Side-chain swaps in a minibinder against ribose-5-phosphate isomerase

The target was a bacterial ribose-5-phosphate isomerase: MKVYLGADHRGFNLKGKIKNWLSENKFSTDDLGAFSYDPNDDYPLFAEKVANSVSSDINKGLESRGIVICGSGVGVDIVANKFKHIRSGLALNLKQVAQARKDDDINVLSIPSDFMSEEAKEIVKIFLATPFSKEEKKIRRLKEIDEIENAKKF

The starting binder was a helical protein of 66 residues: GKVYSEESKQRVGLWLEIVADASPGQLDEKLEIAAGVALDVEENAAFVRATDSPEARLLAEAIRRQ

Predicted starting complex, target first:
Amino acid sequence: MKVYLGADHRGFNLKGKIKNWLSENKFSTDDLGAFSYDPNDDYPLFAEKVANSVSSDINKGLESRGIVICGSGVGVDIVANKFKHIRSGLALNLKQVAQARKDDDINVLSIPSDFMSEEAKEIVKIFLATPFSKEEKKIRRLKEIDEIENAKKF
Amino acid sequence: GKVYSEESKQRVGLWLEIVADASPGQLDEKLEIAAGVALDVEENAAFVRATDSPEARLLAEAIRRQ
């Protein structure tokens, strides 16, 4: 399973730590930037690259995950969710991320680097290890989300 | 012996690391979360039961309590 990584300057160091852990655990990864610390960079570019890559894989029948990181996590989460097929979840804690995987089949994880550092590795583990529950009511709710996404409003 | 998918091995391995790294105050919560995930996929639960480690024995017991 491919894992795409993206972060602005505020998430740059944390992205590096997560990338190293993923490599040590033999995950196939694609780091989509930032590639150096630049305090003037803007998070939407990196979140776009990650979300587009995951969305493209879904269109090809492939399963992948994205991890997007900024200061609050909110901005990258907003951007990721504008892409078709993407269900991004803003990480709060281990239990909440496990629930988001089980209930909502999130395929992109947004990490708030200003509020989370040492916990991020465990949260990434839960995000990558937790299958979608496939309960009927959860499948029904995901279909309703897909209908909203596909609705031609405006 | 039995063959388990690479996905099952990798996912179970991540959960076993989470259990292994848990602080004493967090262990029961992390076991409960991990057990709930393992029960959702029978192959994962079977691999946990087949794994010979202290963490896997704790997780197997937590799965049984589900």
């Amino acid at each position: 399973m491919k894992v795409y990584l993206g972060a602005d300057h505020r998430g740059f160091n944390l992205k590096g730590k997560i990338k190293n852990w993923l490599s040590e655990n033999k995950f196939s990864t694609d780091d989509l930037g930032a590639f150096s610390y630049d305090p003037n960079d803007d998070y939407p570019l990196f979140a776009e690259k990650v979300a587009n890559s995951v969305s493209s894989d879904i269109n090809k029948g492939l399963e992948s995950r994205g991890i997007v990181i900024c200061g609050s996590g909110v901005g990258v989460d907003i951007v990721a969710n504008k892409f078709k097929h993407i269900r991004s979840g803003l990480a709060l804690n281990l239990k909440q991320v496990a629930q988001a995987r089980k209930d909502d089949d999130i395929n992109v994880l947004s990490i708030p680097s200003d509020f989370m550092s040492e916990e991020a590795k465990e949260i990434v583990k839960i995000f990558l290890a937790t299958p979608f529950s496939k309960e009927e009511k959860k499948i029904r709710r995901l279909k309703e989300i897909d209908e909203i996404e596909n609705a031609k409003k405006f | 012996g039995k063959v388990y998918s690479e996905e099952s091995k990798q996912r179970v391995g991540l959960w076993l690391e989470i259990v292994a790294d848990a602080s004493p105050g967090q262990l029961d919560e992390k076991l409960e979360i991990a057990a709930g995930v393992a029960l959702d996929v029978e192959e994962n639960a079977a691999f946990v039961r087949a794994t010979d480690s202290p963490e896997a024995r704790l997780l197997a017991e937590a799965i049984r309590r589900q």

The site lay mainly on two target helices, one bearing L94, K95 and K102 and the other E122, K125, I126 and A129, with F27, T130 and P131 in nearby loops. It combined nonpolar surface with several charged side chains, and the binder faced it with its first two helices. All structures and outcomes here came from computation, and no affinity was measured. Each design was built from, and compared with, the best one so far, called the working design.

The first design, L39A/E42D, shortened binder residues in the second and third helices, neither of which kept a lasting contact with the target. The pair was predicted to be beneficial and became the working design. The new side chains also stayed off the target. Elsewhere, binder R11 no longer sat close to the like-charged target R65, and binder V41 lost touch with target P131. The gain was probably indirect and could not be assigned to either swap.

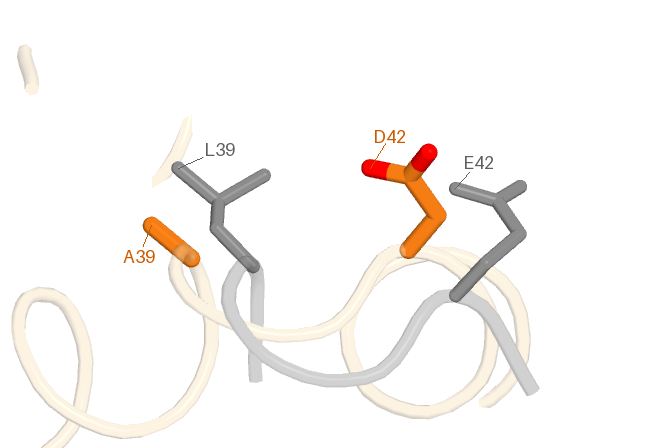
L39A/E42D, with old side chains in gray and new ones in orange; target residues, blue in these close-ups, are too distant to appear here. These views use one predicted model apiece and draw its polar contacts as dashes; a bond that most other predictions lack is treated as absent in the text.

R11F/K30E changed one residue in each contacting helix. Binder R11 had rested against target A129 and P131, while binder K30 formed a salt bridge with target E122. This design was expected to be a much weaker binder, and it could not be placed reliably on the target. Glutamate at 30 would turn an attraction into a repulsion, and a rigid ring at 11 might fit poorly where a flexible chain had lain. Either could have caused the loss.

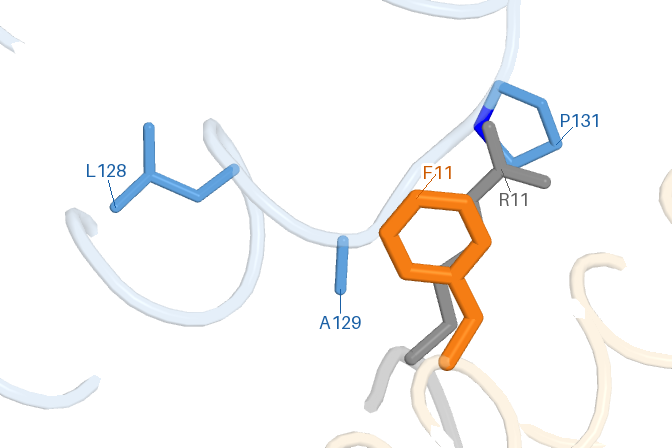
R11F beside target L128, A129 and P131.

E17D removed one methylene from a first-helix residue that lay along target K125 and formed a salt bridge with it. The swap was predicted to destabilize the complex. D17 still touched the lysine, but the salt bridge was gone, suggesting that in this setting the shorter side chain could not bring its charge close enough.

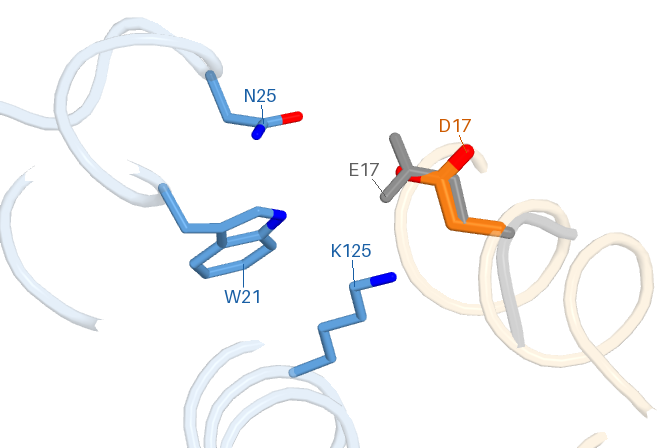
E17D with target W21, N25 and K125.

In Q10M/I18Y, both swaps fell in the first helix, where Q10 had leaned on target F27 and I18 on target K125 and I126. Together they were predicted to be strongly deleterious, and no dependable binding arrangement emerged. Tyrosine may have been too bulky for the space against the target helix, although the loss of the glutamine amide could also have mattered.

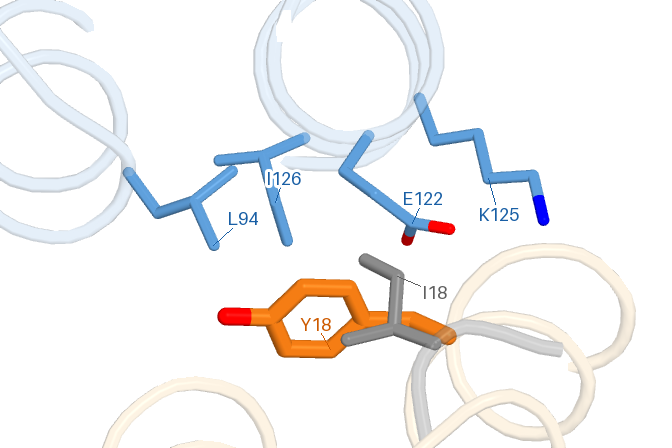
I18Y among target L94, E122, K125 and I126.

Q10V/E17N replaced the glutamine touching target F27 and the glutamate paired with target K125. The prediction was for a greatly destabilized complex, with the binder's position left uncertain. Asparagine has no charge to offer the lysine, and valine is both shorter than glutamine and less comfortable in a helix, so each swap offered a plausible cause.

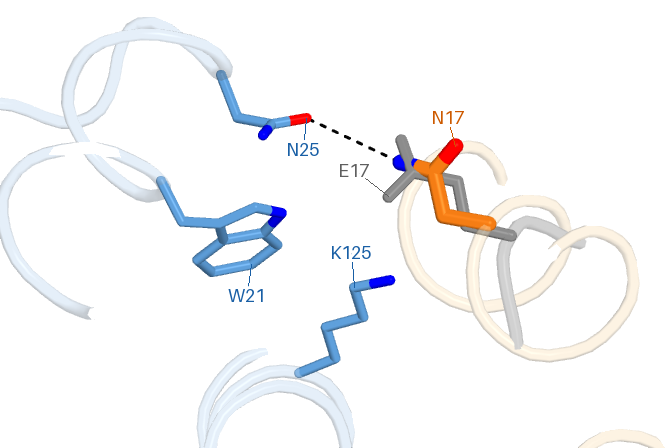
E17N near target W21, N25 and K125.

V37E altered a second-helix valine that sat against target T130. On its own, this swap was predicted to be highly deleterious, leaving no trustworthy model of the complex. The likely reason was that a compact nonpolar contact had given way to a longer, charged group, which is costly to withdraw from water.

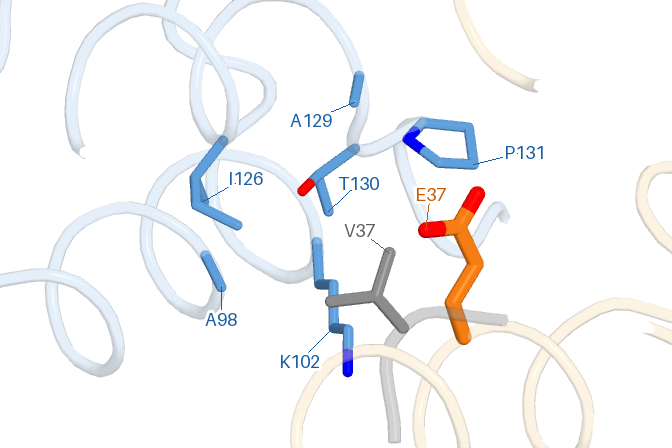
V37E surrounded by target A98, K102, I126, A129, T130 and P131.

Q10W/V37N changed the binder's contacts with target F27 and T130 together. A weaker binder was expected, and its placement was unreliable. Asparagine is near valine in size but polar, so the result agreed with a preference for nonpolar surface at 37. The large tryptophan at 10 might equally have contributed.

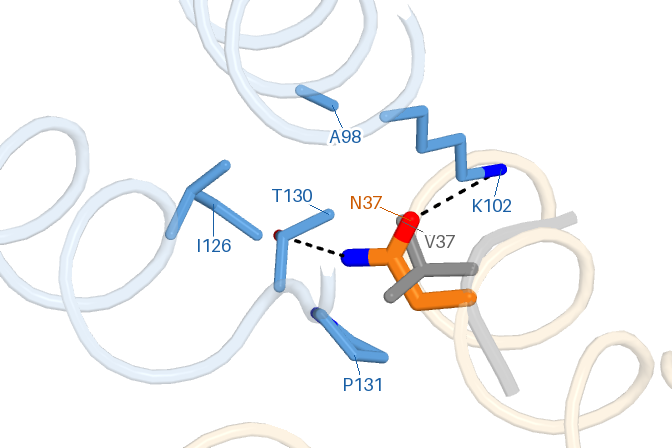
V37N with target A98, K102, I126, T130 and P131.

Q10R lengthened the side chain next to target F27 and gave it a positive charge. It was predicted to be neutral, so the working design kept glutamine. Arginine preserved the contact with F27, probably because both residues have a flexible stem that can lie against a ring while the polar tip reaches water.

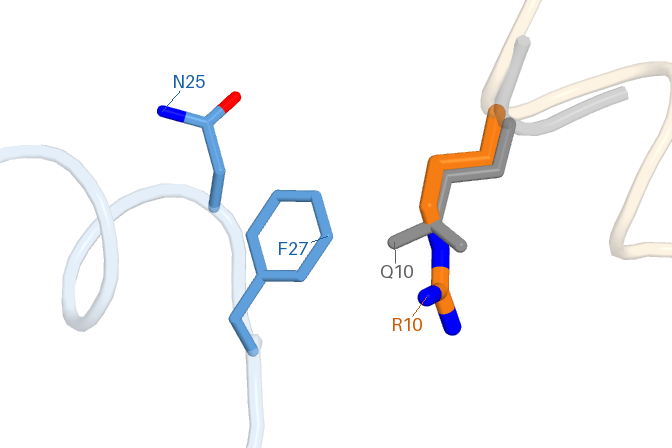
Q10R next to target N25 and F27.

E17L/I33L replaced the binder's salt-bridge partner for target K125 and a second-helix isoleucine that touched target L94 and K95. This combination was predicted to destabilize the complex severely, and no convincing bound structure was found. Leucine at 17 could not pair with the lysine's charge, which seemed the simpler explanation, but the altered branching at 33 was not tested separately.

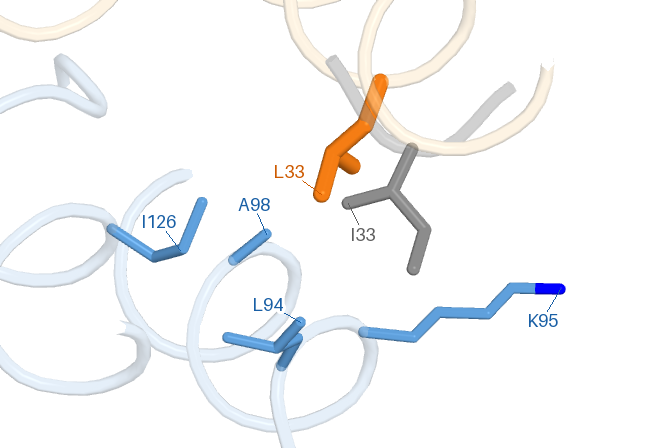
I33L facing target L94, K95, A98 and I126.

V37I/D40K involved adjacent turns of the binder's second helix, where V37 met target T130 and D40 formed a salt bridge with target K102. The two swaps were predicted to be deleterious, and the modelled arrangement became doubtful. Lysine at 40 would face another positive charge, while isoleucine might crowd position 37. With both present, the tolerance for isoleucine remained unknown.

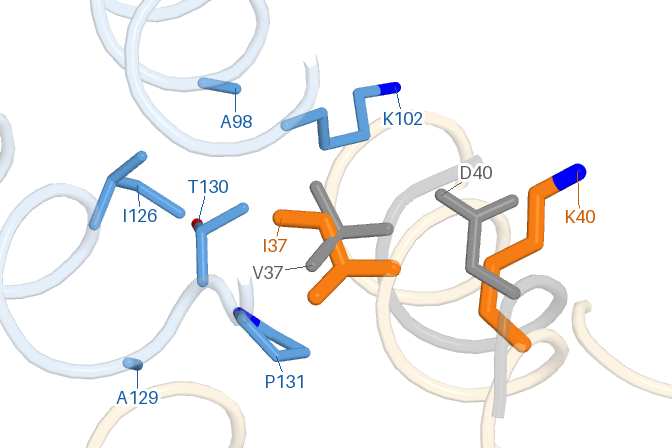
V37I/D40K with target A98, K102, I126, A129, T130 and P131.

R11K exchanged one basic side chain for another at the binder position touching target A129 and P131. The lysine version was expected to be a weaker binder, and it lacked a well-defined position on the target. Since the charge was unchanged, arginine's extra reach or its broad, flat tip was probably what the site favored.

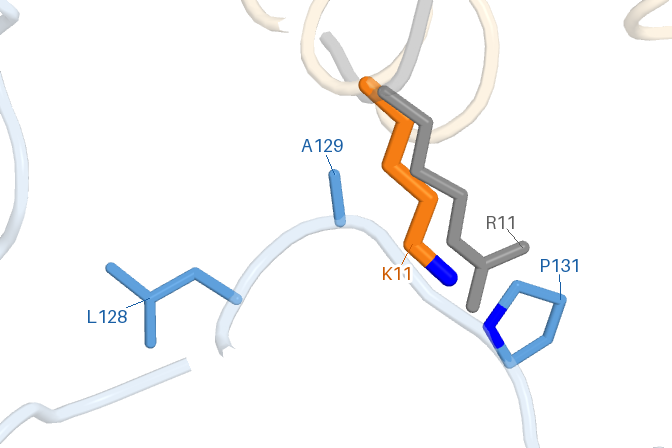
R11K alongside target L128, A129 and P131.

L14F/I18M changed two nonpolar residues a turn apart in the first helix. L14 had contacted target W21, K125 and A129, and I18 had contacted target K125 and I126. The pair was predicted to be very deleterious, with no credible docked structure. Both replacements were still nonpolar, which suggested that shape mattered at one or both positions. As with the earlier tyrosine, the swap at 18 could not be judged apart from its companion.

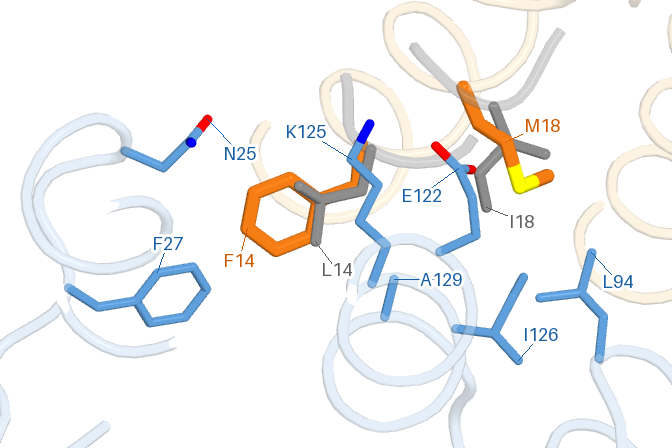
L14F/I18M with target N25, F27, L94, E122, K125, I126 and A129.

W15L put a smaller side chain in place of the first-helix tryptophan that rested on target A129. This single swap was predicted to stabilize the complex greatly, and it joined the working design. Leucine kept the A129 contact, and binder L14 now also reached target L128. Binder R11 came close to target R65 and R101, a like-charge approach that was apparently tolerated. Removing the bulky ring may have let the helix settle more snugly against the target.

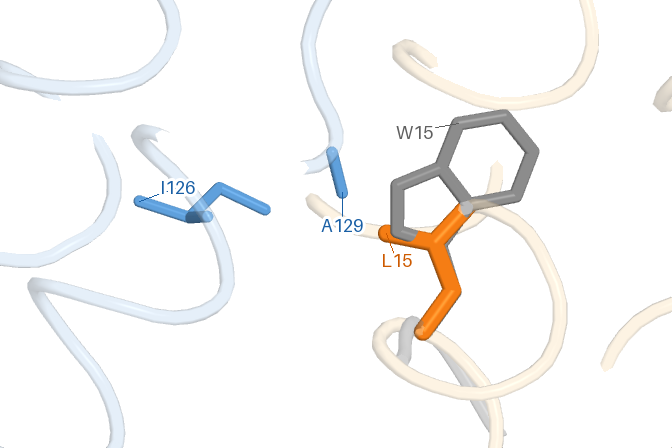
W15L opposite target I126 and A129.

R11V removed the charge from a binder residue that now lay near target R65 and R101 while touching A129 and P131. It was predicted to be deleterious. Valine retained only the A129 contact, and binder I18 lost a contact with target L94. Any relief from repulsion seemed to be outweighed by lost packing, consistent with the lysine result in pointing to arginine's length and shape.

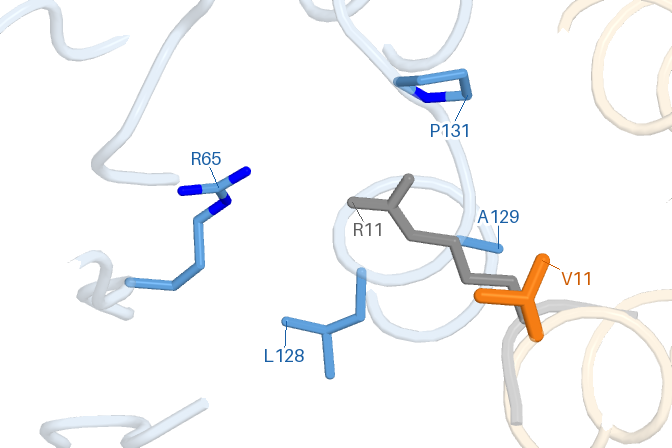
R11V with target R65, L128, A129 and P131.

E17D/A34L shortened the binder glutamate paired with target K125 and enlarged a second-helix alanine that had no persistent target contact. The result was expected to be a stronger binder and became the working design. This time D17 held the salt bridge with K125 and added a hydrogen bond to target N25, while L34 only grazed target I126. Binder D21 switched its salt bridge from target K125 to K121, and binder K30 no longer lay snugly against target E122, though their charges stayed paired.

E17D alone had been predicted to be deleterious, so context evidently mattered. L34, the previously adopted L15, or both may have shifted the helix enough to suit aspartate. Because A34L was never tried alone, neither swap in the pair could take the credit.

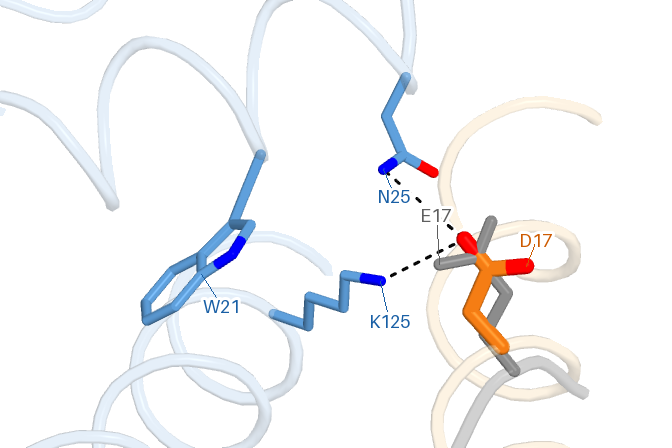
E17D, in the E17D/A34L design, with target W21, N25 and K125.

I33V trimmed one carbon from the binder residue touching target L94 and K95. The change was predicted to be neutral, and isoleucine was retained. Valine made both contacts, suggesting that the extra carbon added little.

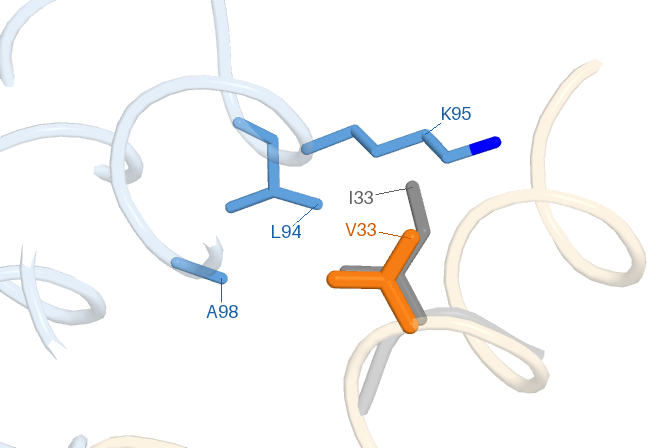
I33V against target L94, K95 and A98.

The best design overall carried W15L/E17D/A34L/L39A/E42D. It had a confidently modelled interface and was expected to be a much stronger binder than the starting protein. Its sequence was: GKVYSEESKQRVGLLLDIVADASPGQLDEKLEILAGVAADVDENAAFVRATDSPEARLLAEAIRRQ

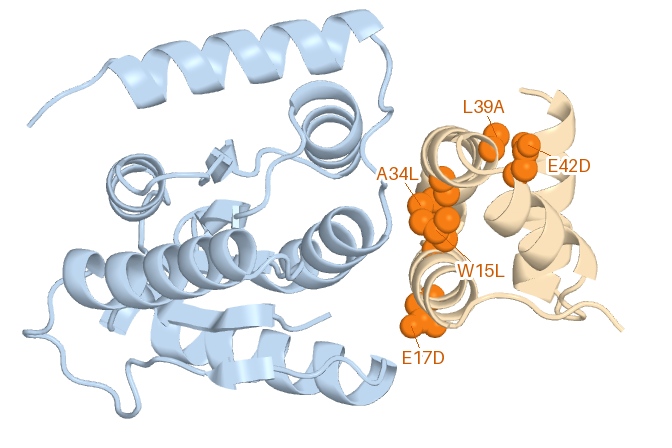
The whole final complex, with the target in pale blue, the binder in pale orange and side chains that differ from the start as orange spheres.

For this target, the predictions favored a closely fitted core of aliphatic side chains. Binder L14, L15 and I18 covered the target helix around K125, I126 and A129, and leucine was strongly preferred to tryptophan at 15. On the binder's second helix, either isoleucine or valine at 33 suited target L94 and K95, and valine at 37 suited I126 and T130. Glutamate at 37 was strongly disfavored, as were the paired swaps that put aromatic rings at 14 or 18.

Around that core, the predictions favored complementary charges: acidic binder residues at 17, 21 and 40 facing target K125, K121 and K102, and lysine at 30 facing target E122. Designs that removed or reversed the charge at 17, 30 or 40 all fared worse, though each carried a second swap, and the better acid at 17 appeared to depend on its surroundings. Position 10 accepted glutamine or arginine beside target F27. At 11, arginine was preferred to lysine and valine despite the target arginines nearby, so the predictions argued against giving up its fit merely to avoid a like charge.